Minibinder design against the DUF1048 domain-containing protein from Paenibacillus

Target, DUF1048 domain-containing protein: MSINDIIVGKKKWRAHVSRVKALPQDYQIVYKEIQKYLFKVGTVELTDWTGLLSGIIDLFEEGAVLGKGVFEVTGSDVAAFCDDLIKDSNT
Starting binder, a minibinder of 89 residues: HISEKIAKKLYKLTVAFFEAEAEEFEDEEEEDAELDFLAKIFQQKLKGNRKMILEAAEIILKLMKENGVSKKIIKKTKKFIKKLKKLLN

This is the structural model for those sequences.
Amino acid sequence: MSINDIIVGKKKWRAHVSRVKALPQDYQIVYKEIQKYLFKVGTVELTDWTGLLSGIIDLFEEGAVLGKGVFEVTGSDVAAFCDDLIKDSNT
Amino acid sequence: HISEKIAKKLYKLTVAFFEAEAEEFEDEEEEDAELDFLAKIFQQKLKGNRKMILEAAEIILKLMKENGVSKKIIKKTKKFIKKLKKLLN
Repeated sequence: MSINDIIVGKKKWRAHVSRVKALPQDYQIVYKEIQKYLFKVGTVELTDWTGLLSGIIDLFEEGAVLGKGVFEVTGSDVAAFCDDLIKDSNT
Repeated sequence: HISEKIAKKLYKLTVAFFEAEAEEFEDEEEEDAELDFLAKIFQQKLKGNRKMILEAAEIILKLMKENGVSKKIIKKTKKFIKKLKKLLN
């Protein structure tokens, strides 16, 4: 991994943080729990892990625009939501 | 046990990671997010082996102290080790 790859990756990751900070508080809380969960049970591949989180941010932004609560997007079982996303990414 | 070759590569990567600041002034959430990114890099490099990830981070901190790495980077590495323990617990 080059120094340029590190700088580009840091900027991309900061962009994810900025998008999450703009969400309603309930979405931010759930996102942090999803991030911890996916780190433990998700793929070890950096691009796949980053892709899952980016897709979740997309879903959360859409739900927030529609005035949905975070559990209307994820369902009440957030771990099951994550497991389904992992399963779908493997197909 | 992690190999010396891999530990040395991760040491150099970690020093480069903390020296390669895109912006000097970050809030704590951005700093924490960069540590998440570094943690994922370690997880990928060590194929998800939790023991090797934690061992590598401790060896890297020891190498930093031995090679006279700046106190600022050592402090960031200590924060990174605490983060890894939480993420892998």

What does the site look like? It is mostly helical. The target offers positive charges (K10, R14, K21), aromatic rings (W13, F39, W49) and greasy side chains (M1, I3, I6, V17, L46), with a loop at T43, V44 and E45. The binder faces it mainly with helix 1, the acidic loop after it, and helix 2; the end of helix 4 adds L87 and L88 against target F39. Every structure here is computed, and each change in binding is a prediction, not a measurement. Each mutant is compared with the template, the best design so far, and its replacements are kept only if predicted binding is stronger.

1. Can a larger side chain serve in the middle of helix 2? The mutant combines I to Y at position 41 and K to Q at position 47. In the template, I41 packs against target M1, while K47, in a loop, only grazes target V44.
Result: predicted binding is weaker, and the template stays. Y41 reaches M1, I6 and L46, but Q47 has no lasting contact, and L88 and N89 lose their hold on the target. The bulkier ring may gain its contacts at the expense of the fit elsewhere.

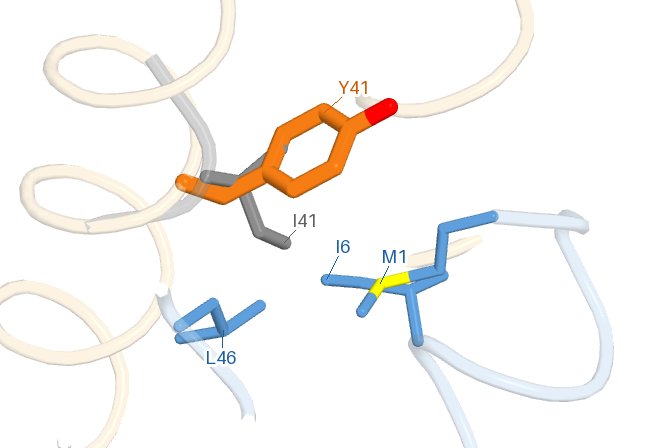
The I to Y replacement at position 41, old side chain in gray and new one in orange, with target residues M1, I6 and L46 in blue. Each close-up shows one of several predicted models, with close polar atoms joined by dashes; only those that persist from model to model count as bonds in the text.

2. Does the edge of the interface need its long polar side chains? This mutant carries E to N at position 23 and Q to T at position 44. E23, in the acidic loop, brushes target R14. Q44, on helix 2, packs on target E45 and hydrogen-bonds to the backbone of L46.
Result: predicted binding is essentially unchanged, so the template stays. N23 touches nothing lasting, and T44 makes only slight contact with V44, E45 and L46. T is probably too short to replace Q's contacts, yet their loss costs little here.

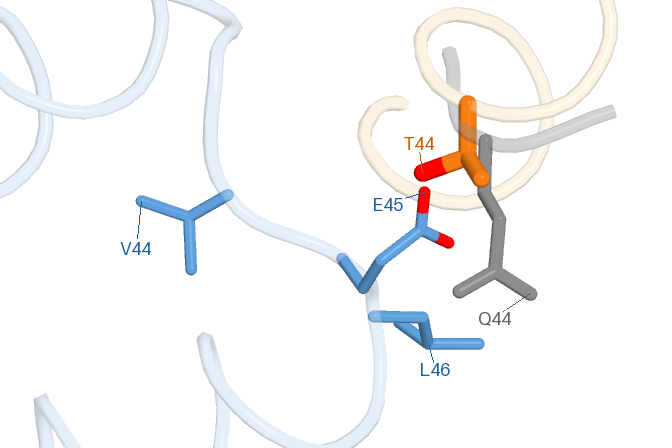
The Q to T replacement at position 44, near target residues V44, E45 and L46.

3. What if the acidic face changes its charge? Three replacements come together: E to R at position 21, E to R at position 26 and E to A at position 29. E21 forms salt bridges with target K10 and R14, and E29 forms one with K21; E26 has no lasting contact.
Result: predicted binding is much weaker, and the template stays. The model finds no placement it can trust, so there are no new contacts to read. Positive side chains facing K10 and R14 would be expected to repel them, though the three changes cannot be separated.

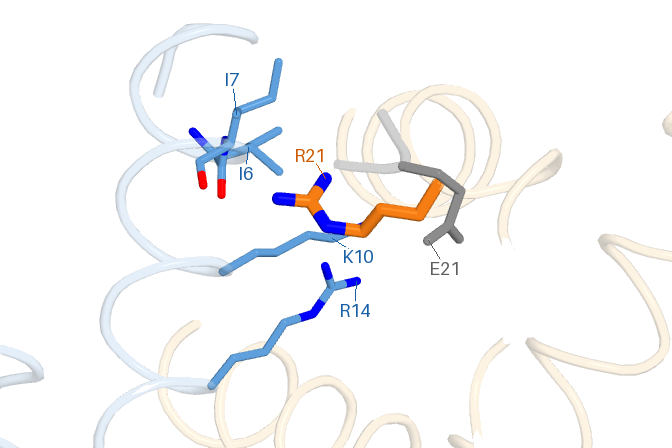
The E to R replacement at position 21, laid onto the earlier design's pose, with target residues I6, I7, K10 and R14.

4. How much change does the helix 2 surface facing target F39 accept? The mutant has A to R at position 39, Q to D at position 43 and G to H at position 48. A39 packs on F39. Q43 does too, also touching V44 and hydrogen-bonding to the backbone of F39. G48, in a loop, skims V44.
Result: predicted binding is much weaker; the template is kept. Again no reliable pose emerges. A long charged side chain in place of small A39 may crowd F39, but the blame cannot be assigned to one replacement.

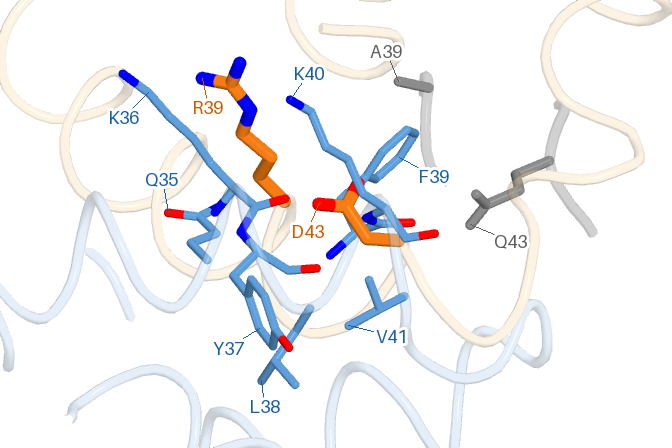
The Q to D replacement at position 43 and A to R at position 39, laid onto the earlier design's pose, with target residues 35 to 41.

5. Can helix 1 do more near the start of the target? Here A becomes L at position 7 and K becomes R at position 9. Neither A7 nor K9 has a lasting target contact.
Result: predicted binding is stronger, and both replacements enter the template. R9 now hydrogen-bonds to the backbone of target M1, while L7 still touches nothing on the target. Elsewhere, L13 packs on I6 and E30 pairs with K21. The new hydrogen bond is a plausible source of the gain, but L7 could also contribute.

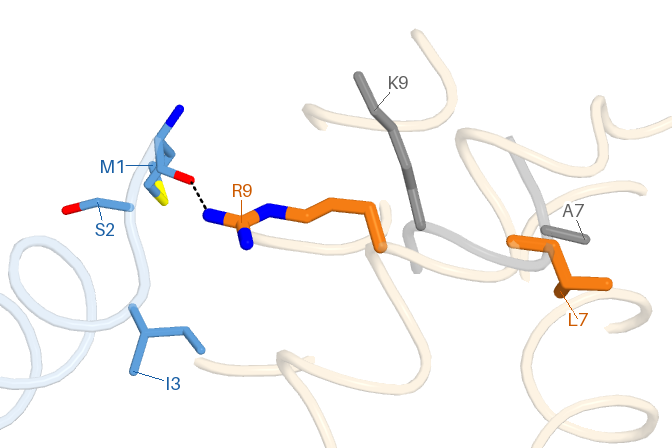
The K to R replacement at position 9 and A to L at position 7, near target residues M1, S2 and I3.

6. Can the center of helix 2 be rebuilt with different shapes? The mutant combines E to Y at position 34, F to V at position 37 and A to Y at position 39. E34 forms salt bridges with target K10 and R14. F37 packs among G9, K10, W13 and L46, and A39 rests on F39.
Result: predicted binding is much weaker, and the template stands. The model offers no dependable pose. Y34 lacks the negative charge that pairs with K10 and R14, and V37 is smaller than F, so either could contribute.

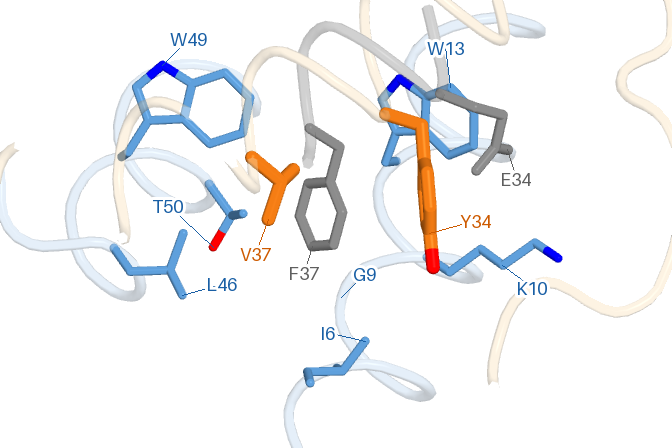
The F to V replacement at position 37 and E to Y at position 34, among target residues I6, G9, K10, W13, L46, W49 and T50.

7. Would greasy but non-aromatic side chains do at the same center? This mutant has F to L at position 37, A to I at position 39 and R to N at position 50. F37 and A39 pack as before; R50, on helix 3, lightly touches target K40.
Result: predicted binding is weaker, so nothing is carried forward. L37 keeps K10, W13 and L46 but loses G9. I39 still packs on F39, N50 has no lasting contact, and R9 drops its hydrogen bond to M1. L lacks F's flat aromatic ring, which may suit this pocket less well.

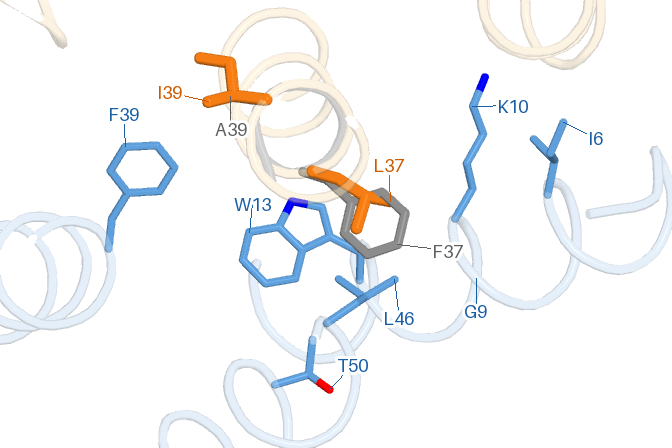
The F to L replacement at position 37 and A to I at position 39, among target residues I6, G9, K10, W13, F39, L46 and T50.

8. Can an aromatic ring stand in for a lysine on helix 2? The replacements are I to L at position 6, K to F at position 40 and Q to I at position 44. Binder K40 packs on target F39, V44, L46 and W49 and hydrogen-bonds to the backbone of T43. Q44 holds E45 and L46; I6 touches nothing on the target.
Result: predicted binding stays level, and the template is unchanged. F40 packs on W13, Q35, L38, F39 and W49, while I44 packs on W49. L6 remains out of contact. New greasy and aromatic packing may roughly offset the lost hydrogen bonds.

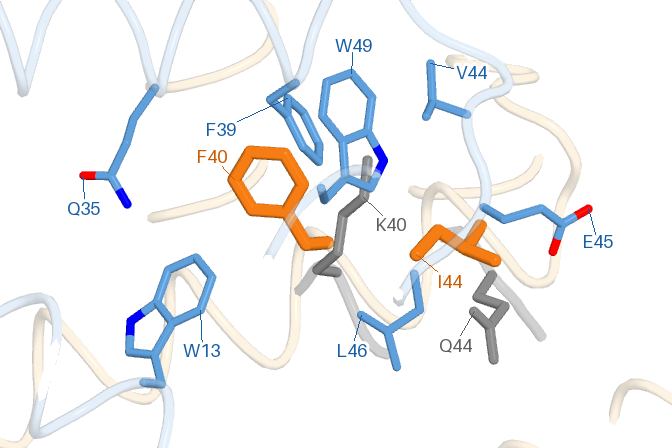
The K to F replacement at position 40 and Q to I at position 44, with target residues W13, Q35, F39, V44, E45, L46 and W49.

9. Does position 34 need a charge, or only a polar group? The mutant carries A to Q at position 16, E to Q at position 34 and A to F at position 39. A16, on helix 1, packs on target I3; E34 pairs with K10 and R14; A39 lies on F39.
Result: predicted binding is much weaker, and the template stays. Q34 still packs on K10 and hydrogen-bonds to its backbone, but its salt bridges are gone. Q16 makes only faint contact with I3 and I6, and F39 of the binder packs on F39 of the target. Losing the charge at position 34 is a likely cost, though not the only candidate.

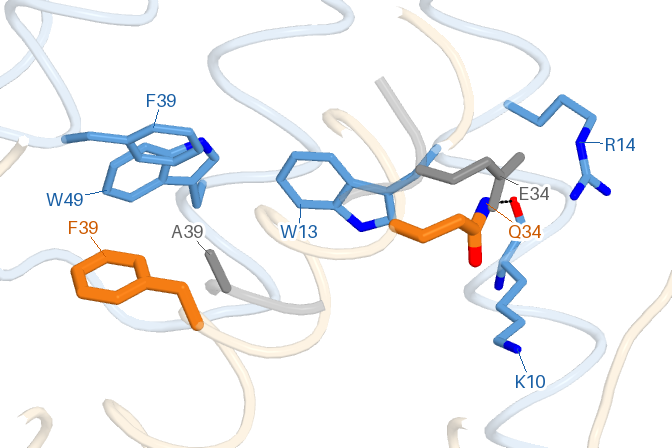
The E to Q replacement at position 34 and A to F at position 39, with target residues K10, W13, R14, F39 and W49.

10. What if position 34 keeps its charge on a shorter side chain? Here K becomes E at position 12 and E becomes D at position 34. K12, on helix 1, has no lasting target contact, and E34 packs on K10 and pairs with K10 and R14.
Result: predicted binding is stronger, and both replacements join the template. D34 keeps both salt bridges, and E12 remains free of the target. E29 gains a salt bridge with K21 as E30 loses its own. The shorter acid evidently still reaches its partners, but the contacts do not show where the improvement comes from.

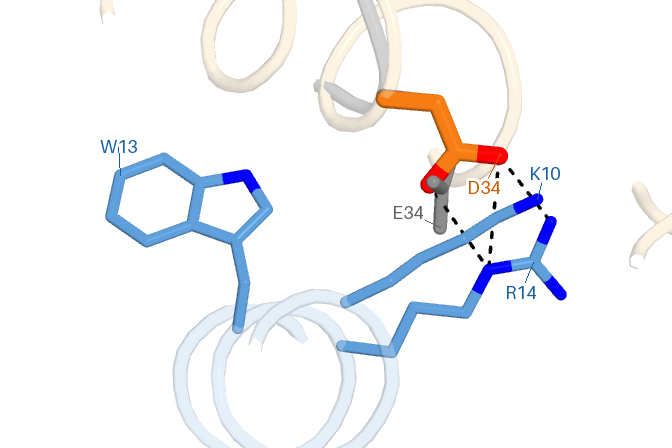
The E to D replacement at position 34, with target residues K10, W13 and R14.

11. Can an aromatic ring replace the acid at position 36? The mutant has D to H at position 36 and R to E at position 50. D36, on helix 2, hydrogen-bonds to target Q35; R50 brushes target K40.
Result: predicted binding is much weaker, and the template holds. H36 packs on W13, Q35 and W49, while E50 touches K40 as lightly as R50 did. Salt bridges from D32 to K32 and from D34 to K10 disappear. Removing an acid near these positive residues may hurt more than the added ring contacts help.

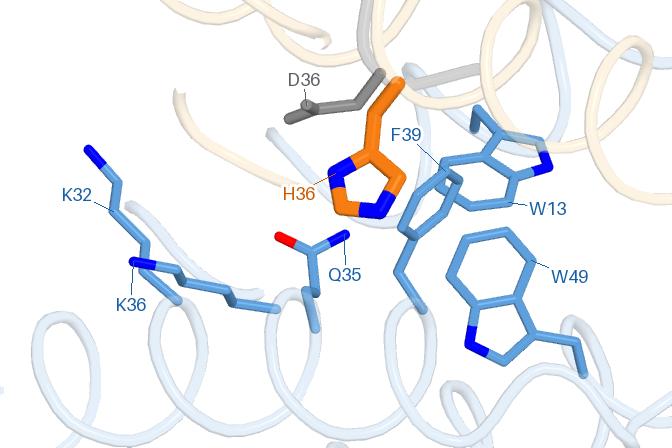
The D to H replacement at position 36, with target residues W13, K32, Q35, K36, F39 and W49.

12. Is the loop acid at position 26 dispensable? E to P at position 26 is combined with Q to I at position 44. In the current template E26 forms a salt bridge with target R14, and Q44 holds E45 and the backbone of L46.
Result: predicted binding is much weaker, leaving the template as it was. P26 barely meets R14, and I44 packs on L46 alone. The R9 bond to M1 and the D27 salt bridge with K21 are also lost. P has no charge to offer R14, a probable part of the cost.

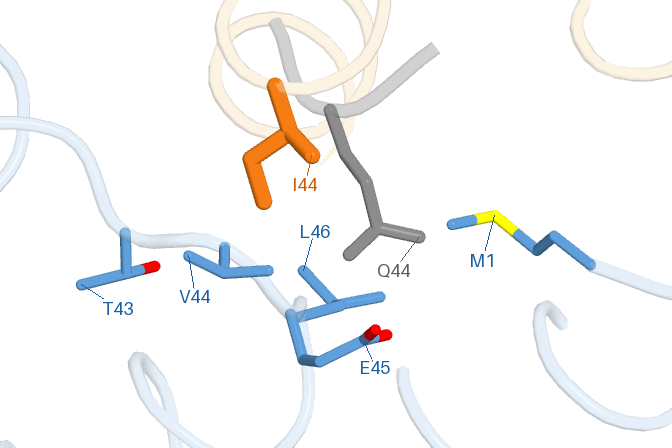
The Q to I replacement at position 44, with target residues M1, T43, V44, E45 and L46.

13. Can N stand in for D at position 34? It comes with A to G at position 20. D34 pairs with K10 and R14, and A20, in the loop, lightly touches I7 and K10.
Result: predicted binding is much weaker; neither replacement is kept. N34 makes only glancing contact with K10, W13 and R14, and G20 does the same with K10. E21 and E26 lose their salt bridges with R14. N is close to D in size but uncharged, so the missing charge is a reasonable suspect.

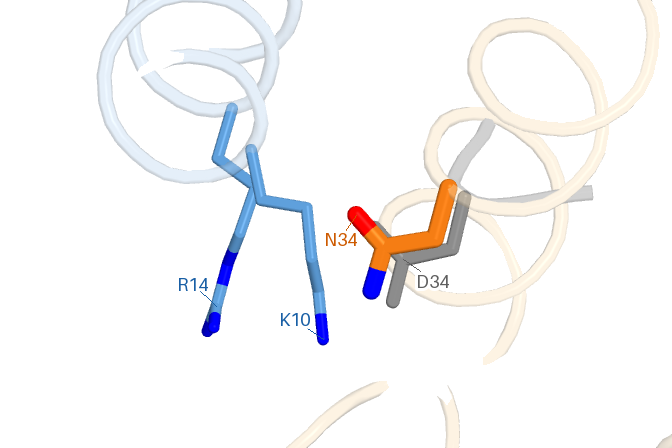
The D to N replacement at position 34, with target residues K10 and R14.

14. Do close relatives work at positions 9 and 43? The mutant has R to K at position 9 and Q to N at position 43. R9 hydrogen-bonds to the backbone of M1; Q43 does so to the backbone of F39 while packing on F39 and V44.
Result: predicted binding is much weaker, and the template remains. K9 has no lasting contact, and N43 keeps only its packing on F39. N is shorter than Q, which may explain the lost reach at position 43, but the two changes share the result.

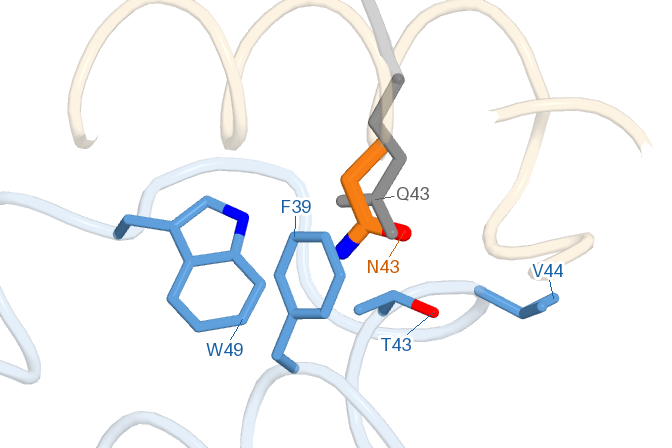
The Q to N replacement at position 43, with target residues F39, T43, V44 and W49.

15. Would a purely greasy side chain suit position 43? Q to V at position 43 is joined by K to E at position 47. Q43 has the same contacts as before, and K47 grazes V44.
Result: predicted binding is much weaker, so the template is retained. V43 still packs on F39 but loses V44 and the hydrogen bond, and E47 finds no lasting contact. Salt bridges from E21, D32 and D34 are lost as well. V's side chain cannot hydrogen-bond, a likely disadvantage here.

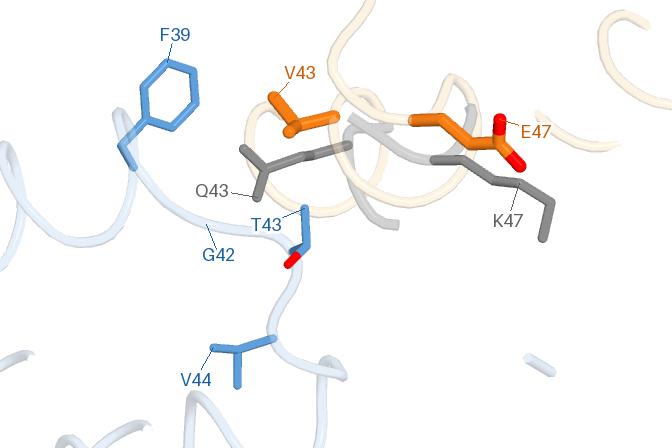
The Q to V replacement at position 43 and K to E at position 47, with target residues F39, G42, T43 and V44.

16. How much bulk does position 41 need? I becomes A at position 41, and L becomes I at position 88. I41 packs on target I6; L88, on helix 4, lightly touches F39.
Result: predicted binding is much weaker, and the template stays. Neither A41 nor I88 has a lasting contact, and D32, D34 and D36 each lose a polar contact. A is probably too small to fill the space beside I6.

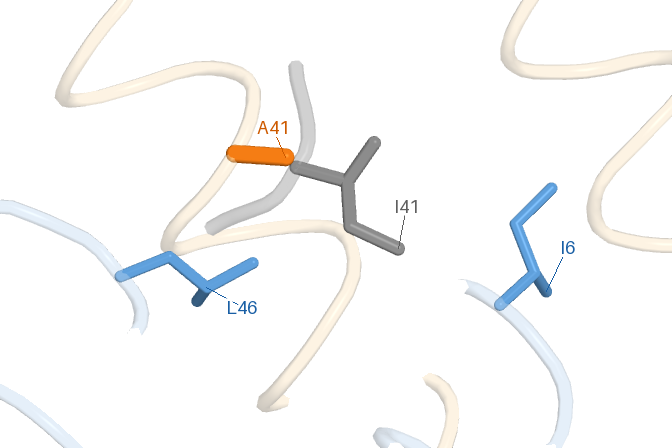
The I to A replacement at position 41, with target residues I6 and L46.

17. Can the acids of helix 2 be rearranged? The mutant combines R to Q at position 9, D to V at position 32 and D to E at position 34. R9 bonds to the backbone of M1, D32 pairs with K32, and D34 pairs with K10 and R14.
Result: predicted binding is much weaker, and none of the three is adopted. Q9 and V32 have no lasting contacts, while E34 packs on W13 without its salt bridges. V32 cannot pair with K32, so lost charge pairing is a fair explanation, shared among the changes.

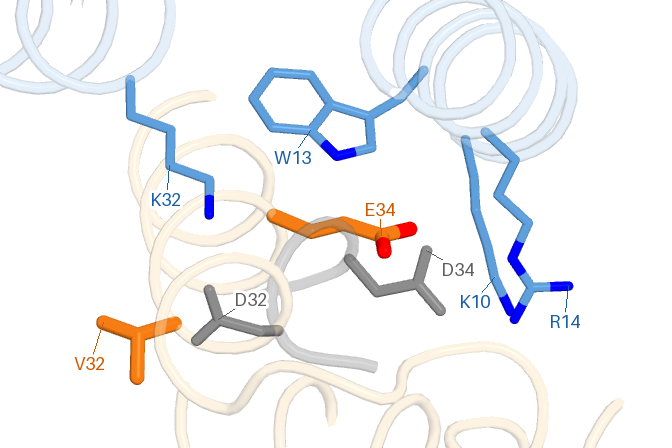
The D to E replacement at position 34 and D to V at position 32, with target residues K10, W13, R14 and K32.

18. Can the start of helix 2 be made smaller in charge and more polar? The replacements are E to D at position 29, E to Q at position 30 and A to S at position 33. E29 packs on and pairs with K21, E30 pairs with R14, and A33 uses its backbone to hydrogen-bond to W13.
Result: predicted binding is stronger, and all three replacements enter the template. S33 keeps the backbone bond and packs on V17; Q30 packs on R14; D29 only skims K21. The backbones of A20 and E21 now bond to K10 and R14. Since salt bridges are also lost, the contacts give no clear reason for the gain.

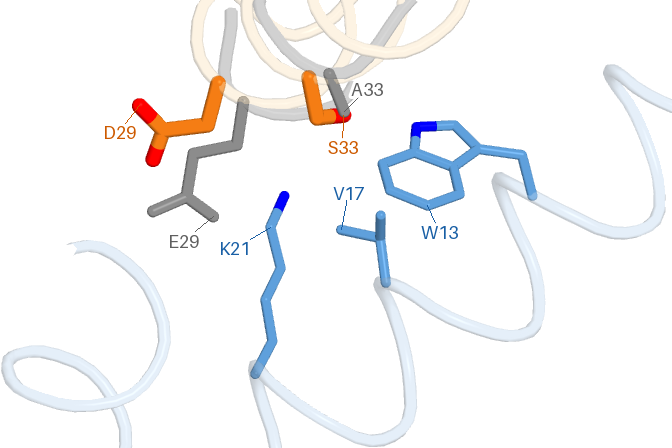
The A to S replacement at position 33 and E to D at position 29, with target residues W13, V17 and K21.

Which design is best overall? It is this last template, with L7, R9, E12, D29, Q30, S33 and D34. Its predicted binding is much stronger than the starting design's, and the model is confident in its interface: HISEKILKRLYELTVAFFEAEAEEFEDEDQEDSDLDFLAKIFQQKLKGNRKMILEAAEIILKLMKENGVSKKIIKKTKKFIKKLKKLLN

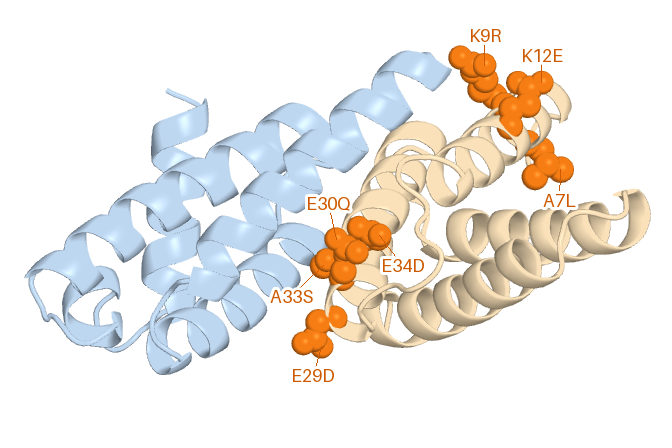
The whole final complex, target in pale blue and binder in pale orange, with the side chains that differ from the start as orange spheres.

What does this target want from a binder? The predictions favor an acid at position 34 facing K10 and R14. D does best there; Y, Q, N and a return to E all appear in weaker mutants, though always with other changes. They also favor keeping acids at 21, 26, 32 and 36, near the target's positive and polar residues. That is not a call for charge everywhere, since Q30 and D29 arrive with a gain despite fewer salt bridges.

At the greasy center, F37 is the side chain to keep among G9, W13 and L46, as V and L both accompany losses. I41 seems to need middling bulk, with Y and A both in weaker mutants. Small A39 suits the surface of target F39 better than R, Y, I or F in the mutants seen. Q43 looks demanding: D, N and V all come with large losses, so a side chain that both packs on F39 and bonds to its backbone is favored.

R9 is worth keeping for its bond to M1, since K and Q both come with losses. Positions 40 and 44 look more forgiving: F40 with I44 holds level, as does T44, although I44 beside P26 does not. What to avoid, then, is positive charge facing K10 and R14, uncharged stand-ins at position 34, and bulk at position 39. Because every mutant combines changes, these remain leanings for single positions, not proofs.